A phenylalanine on a short helix is the most distinctive residue of this site on a Maf-like protein from Rhabditomorpha. Beside it runs a second helix, bearing a leucine, a tyrosine and several small side chains. The binder is a helical miniprotein of 94 residues. All structures here are computed, so every effect on binding is a prediction rather than a measurement.

Target sequence: MTSPLVILASSSINRLRLLRSINIEPKVVCSNYEEDLPKTLPVREFVEQTAHEKLKSVRSDMREKQEPFDVIIACDTVIYFENEIIGKPVNKEDAIATLKRLRNKTHLCYTGVSLAYPDETEDVFNVETTIAFGDFPDSLIEAYVATGEPLSKAGSYGIQGFASVFVKSVHGCYSNIVGLPIHETRYRLVEMLEVLITGSGEYYWVTLRDC

Starting binder: HSGSLSEAQRELLEKLLVLMFRAYAIAKQFFADDGEMQERVDEIFAYIAEELEERGFDSAEEFAEFIIDKVAEGTGSYQELLDLIRAEEDEILQ

Modelled complex:
């Protein structure tokens, strides 16, 4: 008995760690997709389509190399505030400006997830999480940005670690903010892999992983 | 502790966080070309962060010295690094 071959179409260490926390050891295959979708799209469509394009890129590369898989997982995560999709900052000054905008306000995090299976079945969905920031001085924002951590993060912050001091409350899936909504993703993975591989309602990948 | 801190407690906590973040940034830059020391700095500051959360500190001066002590202990007492951190701490504490 063998565990399912799970492909993570992402270079995010946080997404890799999230999958490992539920006993999935994925093979990482980085996407070549150049993210060019307009940020004027509705946010749910934007994250779903971006995730789907990343998936298609990895699936095409794997087909060319004749590499097997049981599922490919691709994701895209954005911060949404005042009808604007906020991505990674372009520099430290941009990160400071973004954190000042989010201070004392509520914003949203959307992650789009795209799943593909060997029979060409696909599942594309998104998850929304609400985040409220508290009040904090400019000097704390500047000190945080000086660490360099914000430069690789949508919204100019990472929810894990000390950036949590900016967060007053979270409503919804916490791992969604980290980069992959584990609750919804696991539920869909178990349902689909069980149907495609075992066919009888058993949780195949979970039980086989321990053997 | 959001929501129930006094104004003075909040101001102290914010200053403690500034001290820690600034010292962290200095240490990471100091060892920019040394991957093993980069990881060691991460471990040191994870410990400092845990101590701040678990027990707190009565003053910014107490925490500033705690940071110096832990960086010295964990990195092998590089005097140039400690001098850089102390200079930054002095600016924050004035």
């Amino acid at each position: 008995m063998t565990s399912p071959l799970v492909i993570l179409a992402s270079s995010s260490i946080n997404r890799l760690r999230l999958l490992r926390s539920i006993n999935i050891e994925p093979k990482v295959v980085c996407s070549n997709y150049e993210e060019d979708l307009p940020k004027t799209l509705p946010v749910r469509e934007f994250v779903e389509q971006t995730a789907h394009e990343k998936l298609k890129s990895v699936r095409s590369d794997m087909r060319e190399k004749q590499e097997p898989f049981d599922v490919i997982i691709a994701c895209d995560t954005v911060i949404y505030f005042e009808n604007e999709i906020i991505g990674k900052p372009v520099n430290k000054e941009d990160a400071i400006a973004t954190l000042k905008r989010l201070r004392n306000k509520t914003h949203l995090c959307y992650t789009g997830v795209s799943l593909a299976y060997p029979d060409e079945t696909e599942d594309v969905f998104n998850v929304e999480t609400t985040i409220a920031f508290g009040d904090f001085p400019d000097s704390l924002i500047e000190a945080y940005v000086a660490t360099g951590e914000p430069l690789s993060k949508a919204g100019s912050y990472g929810i894990q670690g000390f950036a949590s001091v900016f967060v007053k409350s979270v409503h919804g899936c916490y791992s969604n903010i980290v980069g992959l909504p584990i609750h919804e993703t696991r539920y869909r993975l178990v349902e689909m892999l069980e149907v495609l591989i075992t066919g009888s309602g058993e949780y195949y990948w979970v039980t086989l992983r321990d053997c | 502790h959001s929501g129930s801190l006094s104004e003075a407690q909040r101001e102290l906590l914010e200053k403690l966080l500034v001290l820690m973040f600034r010292a962290y940034a200095i240490a990471k830059q100091f060892f920019a070309d040394d991957g093993e020391m980069q990881e060691r700095v991460d471990e040191i500051f994870a410990y400092i962060a845990e101590e701040l959360e678990e027990r707190g500190f009565d003053s910014a001066e107490e925490f500033a010295e705690f940071i110096i002590d832990k960086v010295a202990e964990g990195t092998g007492s590089y005097q140039e690094l400690l001098d850089l951190i102390r200079a930054e701490e002095d600016e924050i504490l004035q």

At the start, the binder's first helix makes most of the contact. Its Phe21 lies against target Leu140, Ala143, Tyr144, Thr147 and Phe162, with binder Glu14, Leu17, Val18, Met20, Tyr24 and Ala25 around it. Each variant is built on the incumbent, the best design so far, and compared with it.

## Variant 1: V18A/F21L

V18A/F21L is predicted to weaken binding. Binder Val18 normally covers target Ser139, Leu140 and Ala143, next to Phe21, and with both shortened no reliable pose emerges. Lost nonpolar surface is a plausible cause, though neither edit can be blamed alone.

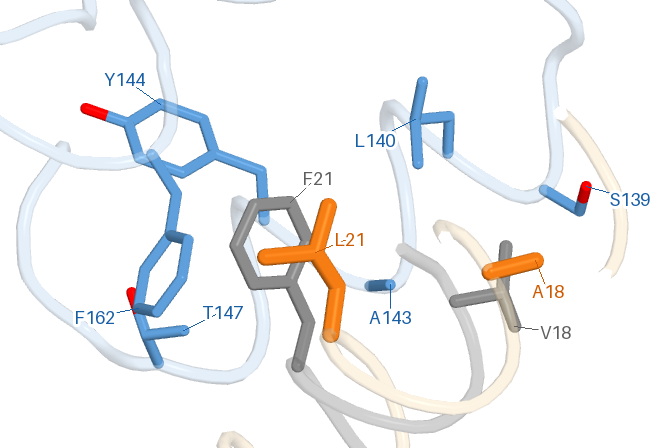
V18A/F21L near target Leu140, Ala143 and Phe162, with old side chains in gray, new ones in orange and target residues in blue. The close-ups each come from a single predicted structure, whose polar contacts are dashed; only those that persist from model to model count as bonds in the text.

## Variant 2: A46E

A46E leaves predicted binding about the same. Neither alanine nor glutamate at this second-helix position keeps a steady hold on the target. Binder Val18 loses touch with target Ala143, at no evident cost, and the edit is not kept.

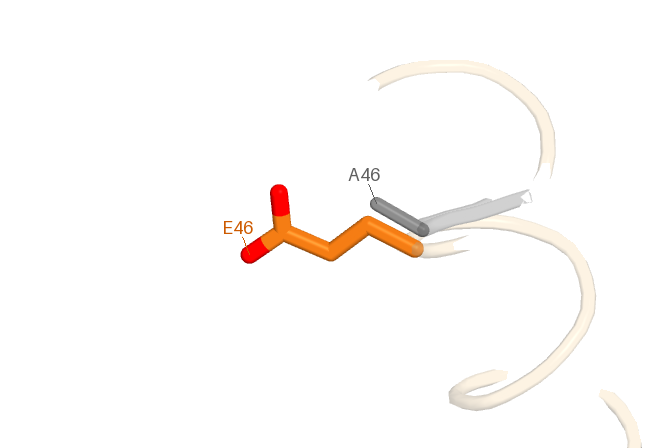
A46E, with no target residue close enough to draw.

## Variant 3: R22Y

R22Y is predicted to strengthen binding. Binder Arg22 only grazes target Ser139 and Ala143, whereas tyrosine settles against Ala143 and Ala146. A flat ring probably covers these small methyl groups better than a flexible, charged chain. Although binder Ala49 loses its contact with target Phe162, this variant becomes the incumbent.

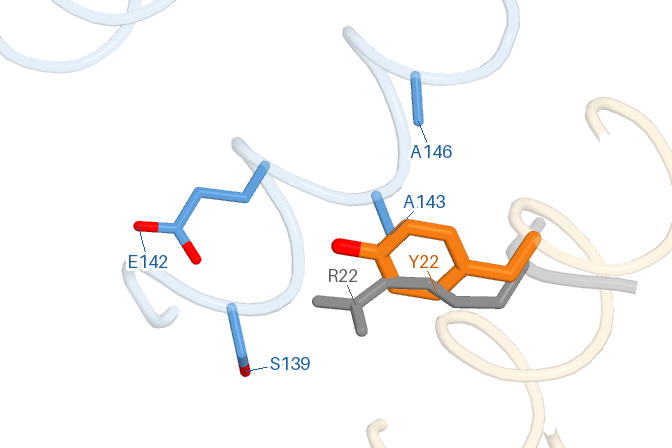
R22Y beside target Ser139, Glu142, Ala143 and Ala146.

## Variant 4: F21V

With F21V, predicted binding weakens sharply. In the incumbent, binder Phe21 spans the patch from target Leu140 to Phe162 and also reaches Val165. The valine variant has no dependable pose, probably because a short, branched side chain cannot fill that space.

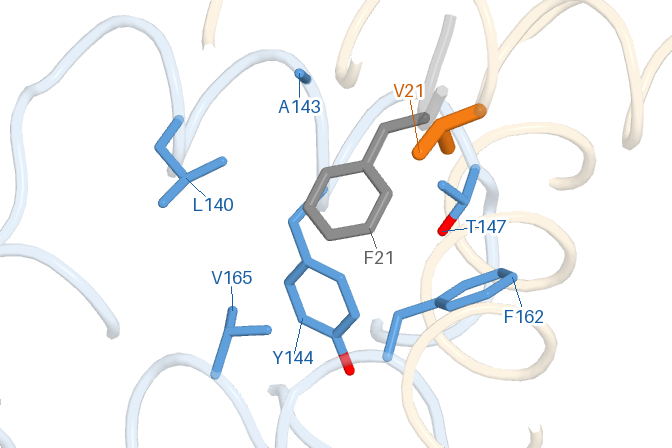
F21V overlaid on the earlier pose, with target Leu140, Tyr144, Phe162 and Val165.

## Variant 5: V18Y

V18Y is expected to weaken binding greatly. Binder Val18 sits against target Ser139, Leu140 and Ala143, and tyrosine leaves the placement uncertain. The likely problem is too much bulk where the helices approach closely.

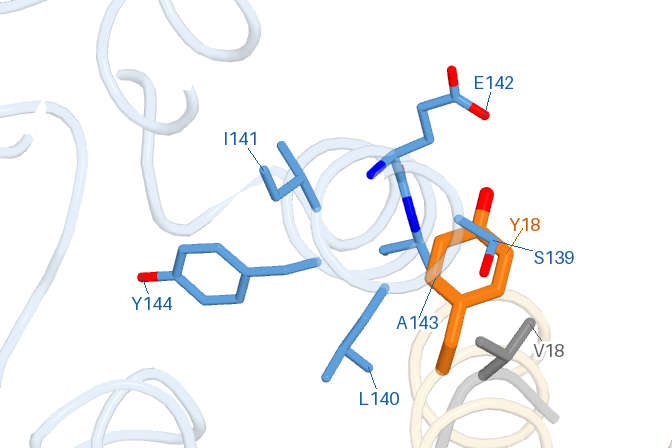
V18Y on the earlier pose, beside target Ser139, Leu140 and Ala143.

## Variant 6: F21W/F45W

For F21W/F45W, the prediction is much weaker binding. Binder Phe21 is already surrounded by target side chains, while Phe45 only brushes target Phe162. No convincing complex forms. Either tryptophan could crowd the interface, and the one at 45 might disturb the binder's own packing.

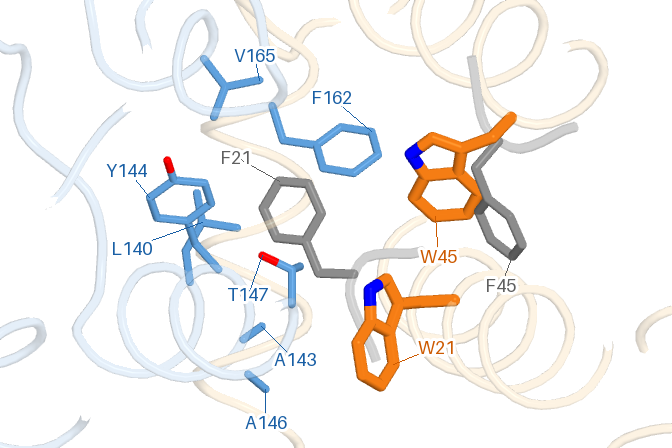
F21W/F45W superimposed on the earlier pose, near target Tyr144, Thr147 and Phe162.

## Variant 7: M20D

M20D is predicted to weaken binding severely. Binder Met20 rests on the ring of target Phe162, and the aspartate variant finds no settled position. A short, charged side chain is presumably a poor partner for that ring and costly to shield from water.

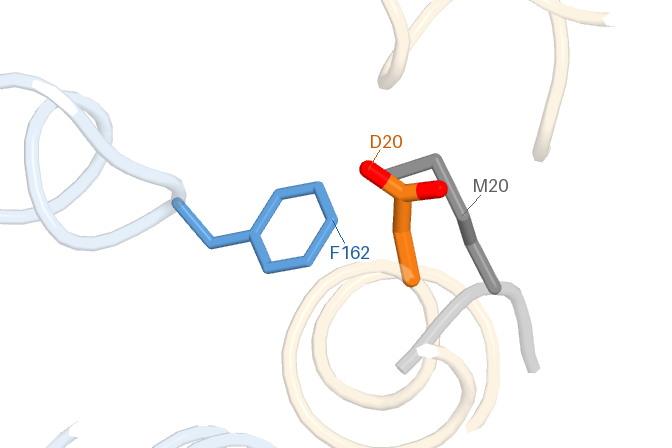
M20D placed on the earlier pose, next to target Phe162.

## Variant 8: E14M/F21M

Together, E14M/F21M weakens predicted binding by a wide margin. The edits replace binder Glu14, which touches target Pro137 in a loop, and the central Phe21. The resulting pose is too uncertain to read, and the effects of the two methionines cannot be separated.

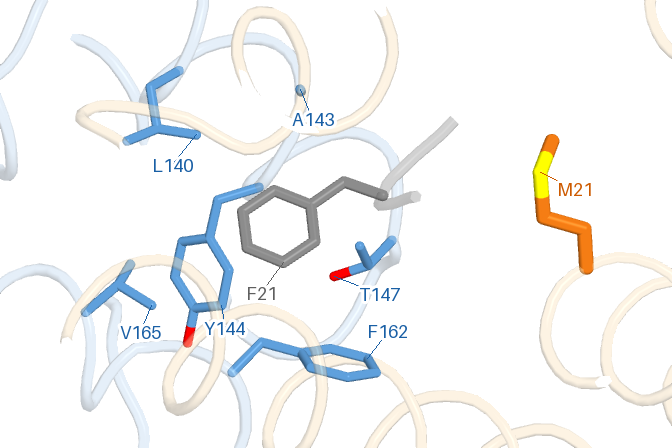
The F21M edit on the earlier pose, among target Leu140, Tyr144 and Phe162.

## Variant 9: Y24M

Y24M is computed to weaken binding greatly. In the incumbent, binder Tyr24 lies across target Thr147 and Phe162, but methionine gives no trustworthy pose. This suggests that a broad, rigid ring matters here, though the hydroxyl may also contribute.

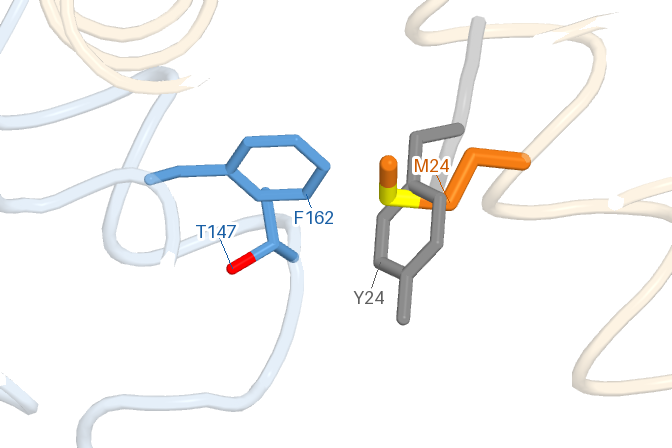
Y24M overlaid on the earlier pose, beside target Thr147 and Phe162.

## Variant 10: F21Y

Predicted binding is far weaker with F21Y. The edit adds only a hydroxyl to the binder ring lying among target Leu140, Tyr144, Phe162 and Val165, yet the complex is no longer well defined. The pocket may lack either room or a hydrogen-bond partner for that group.

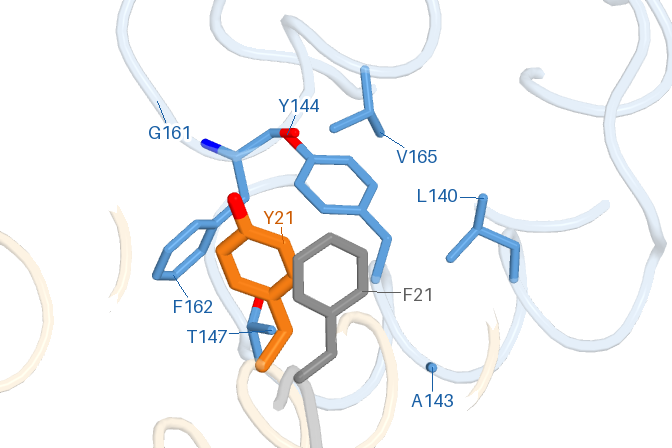
F21Y on the earlier pose, with target Tyr144, Gly161, Phe162 and Val165.

## Variant 11: Y22F/F45Y

Y22F/F45Y is predicted to weaken binding markedly. One edit removes the hydroxyl from the binder ring on target Ala143 and Ala146, and the other adds one to a ring at the fringe of target Phe162. No reliable pose remains, and the old contacts do not show which change is responsible.

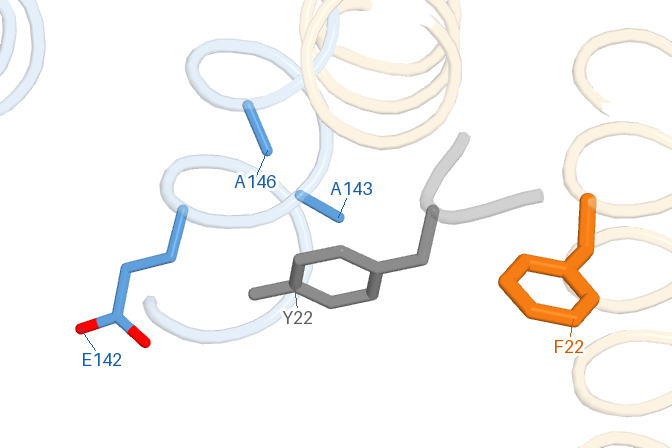
The Y22F edit on the earlier pose, near target Glu142, Ala143 and Ala146.

## Variant 12: E14D

E14D strengthens predicted binding. Binder residue 14 touches target Pro137 both before and after, so the contacts do not explain the gain. Aspartate keeps the charge on a shorter chain, which may fit better beside the loop. The edit joins R22Y in the incumbent.

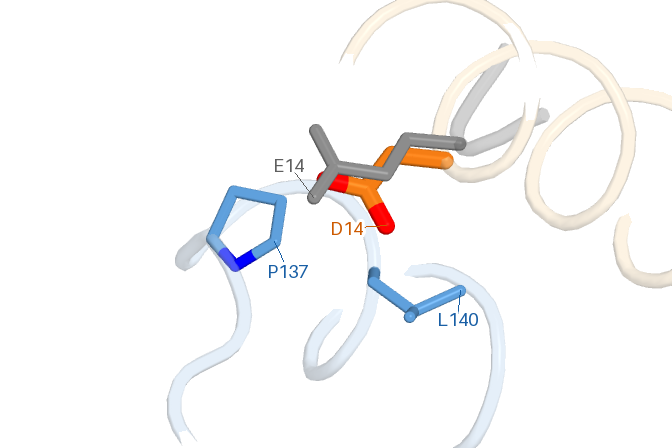
E14D beside target Pro137 and Leu140.

## Variant 13: A25M

A25M is expected to weaken binding substantially. Binder Ala25 meets target Ala146 directly, and with methionine the binder cannot be placed with any certainty. Contact between alanines implies a narrow gap, which a long side chain would probably force open.

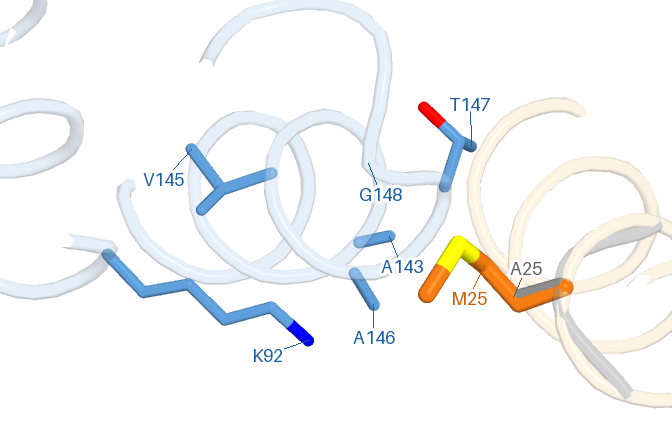
A25M superimposed on the earlier pose, near target Ala146, Thr147 and Gly148.

## Variant 14: Y22R

The reversal Y22R is predicted to weaken binding. Arginine on the binder still contacts target Ala143 but gives up Ala146. This mirrors variant 3, now with Asp14 present, and supports the idea that tyrosine helps by covering both alanines. Tyr22 stays.

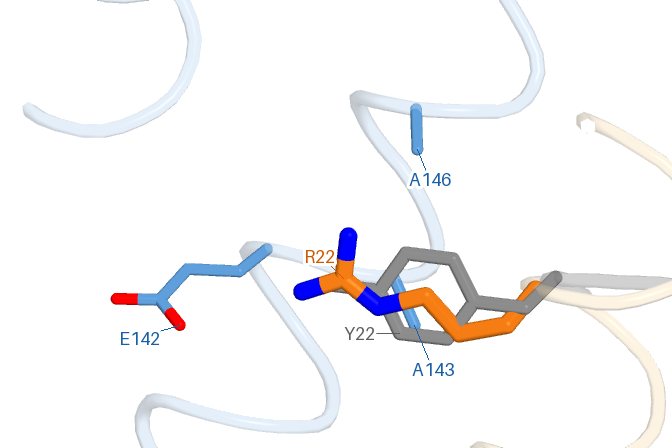
Y22R beside target Glu142, Ala143 and Ala146.

## Variant 15: V18E/F21S

With V18E/F21S, binding is predicted to weaken drastically. Binder Val18 and Phe21 share target Leu140 and Ala143, and their replacements yield no credible pose. A charge and a small polar group are both likely to suit this oily surface poorly, but their separate costs are unknown.

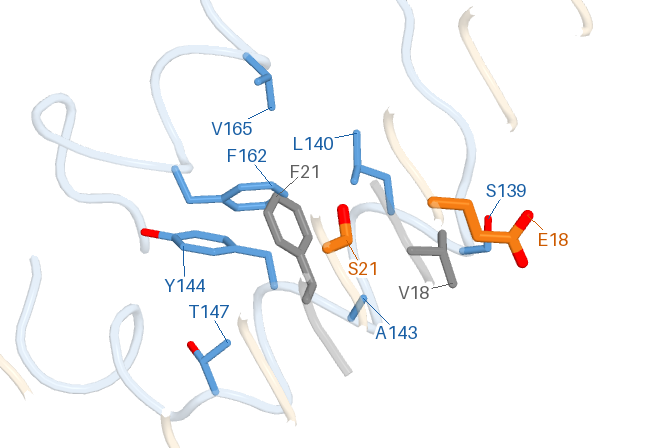
V18E/F21S near target Ser139, Leu140, Ala143 and Phe162.

## Variant 16: F21M/L84Q

F21M/L84Q is predicted to strengthen binding. Binder Met21 keeps the phenylalanine's contacts with target Leu140, Ala143, Tyr144, Thr147 and Phe162, though not Val165. Its long, flexible, nonpolar chain may adapt well to the pocket. Position 84, on the binder's fourth helix, has no steady target contact as leucine or glutamine.

Neither edit is tested alone, so the gain belongs to the pair, and both enter the incumbent. The contrast with variant 8, which has Met14 and Leu84, shows that the outcome with Met21 depends on the accompanying residues.

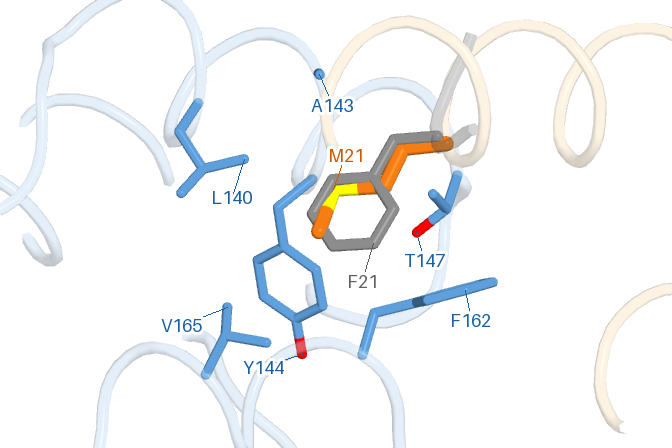
The F21M edit among target Leu140, Tyr144, Thr147, Phe162 and Val165.

## Variant 17: L17N/Y22L

L17N/Y22L greatly weakens predicted binding. Binder Leu17 lies on target Leu140 and Val165, and Tyr22 on the target's alanine pair. The variant has no well-defined pose. A polar amide on nonpolar surface, the loss of the ring, or both could account for this.

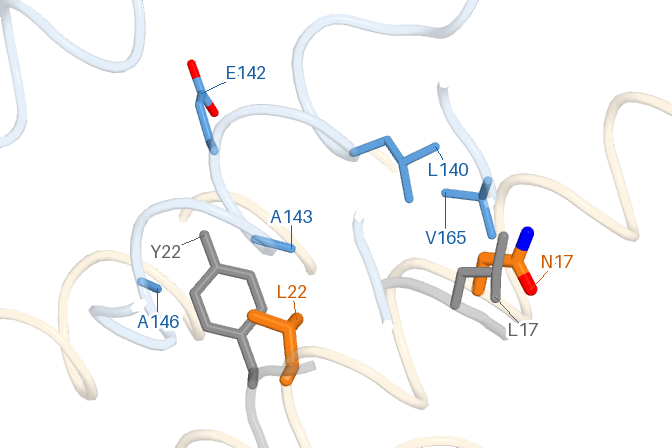
L17N/Y22L near target Leu140, Ala143, Ala146 and Val165.

## Variant 18: A49K

For A49K, much weaker binding is predicted. Binder Ala49 has no steady target contact in the incumbent, so lost contacts cannot explain why the pose becomes unreliable. It does touch target Phe162 in the starting design, and a long, charged lysine may intrude there or disrupt the binder's helix packing.

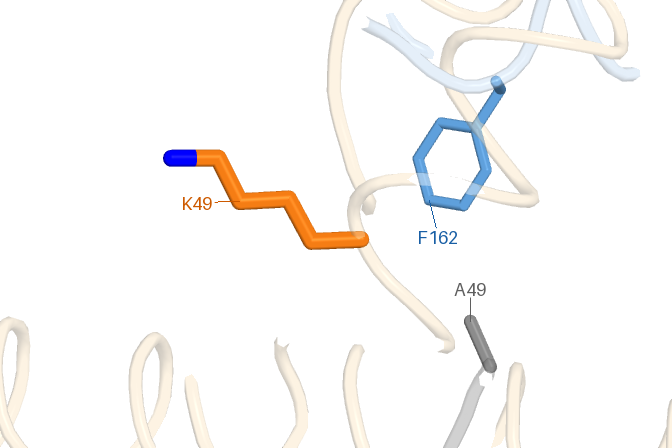
A49K placed on the earlier pose, near target Phe162.

## The resulting design

The best design is variant 16, carrying E14D/F21M/R22Y/L84Q. It is predicted to bind much more strongly than the starting design, with a confidently modelled interface.

Final binder: HSGSLSEAQRELLDKLLVLMMYAYAIAKQFFADDGEMQERVDEIFAYIAEELEERGFDSAEEFAEFIIDKVAEGTGSYQELLDQIRAEEDEILQ

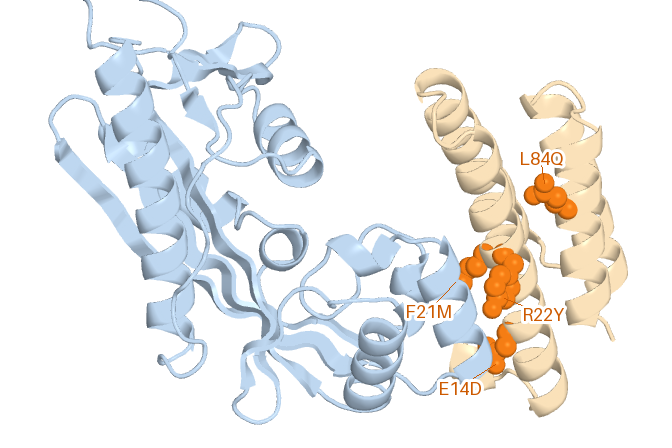
The final complex, with the target in pale blue, the binder in pale orange and side chains that differ from the start as orange spheres.

## What this target wants

The predictions favor a largely nonpolar helix face centered on binder position 21, which covers target Leu140, Ala143, Tyr144, Thr147 and Phe162. Phenylalanine fits there, as does methionine in a design with Asp14 and Gln84. Valine and tyrosine fare badly, while leucine, tryptophan and serine appear only in unfavorable pairs.

Around that center, the models favor nonpolar binder Met20 on target Phe162 and aromatic Tyr24 across Thr147 and Phe162. Binder Leu17 is worth keeping on target Leu140 and Val165, although it is never changed alone. At the edges, tyrosine at binder position 22 is preferred to arginine over target Ala143 and Ala146, and aspartate at 14 to glutamate beside Pro137.

The predictions argue against bulk at binder Val18 and Ala25, where the helices appear to sit close, and against an acidic side chain at 20. They also disfavor lysine at 49, so a position without steady target contact is not necessarily free to change.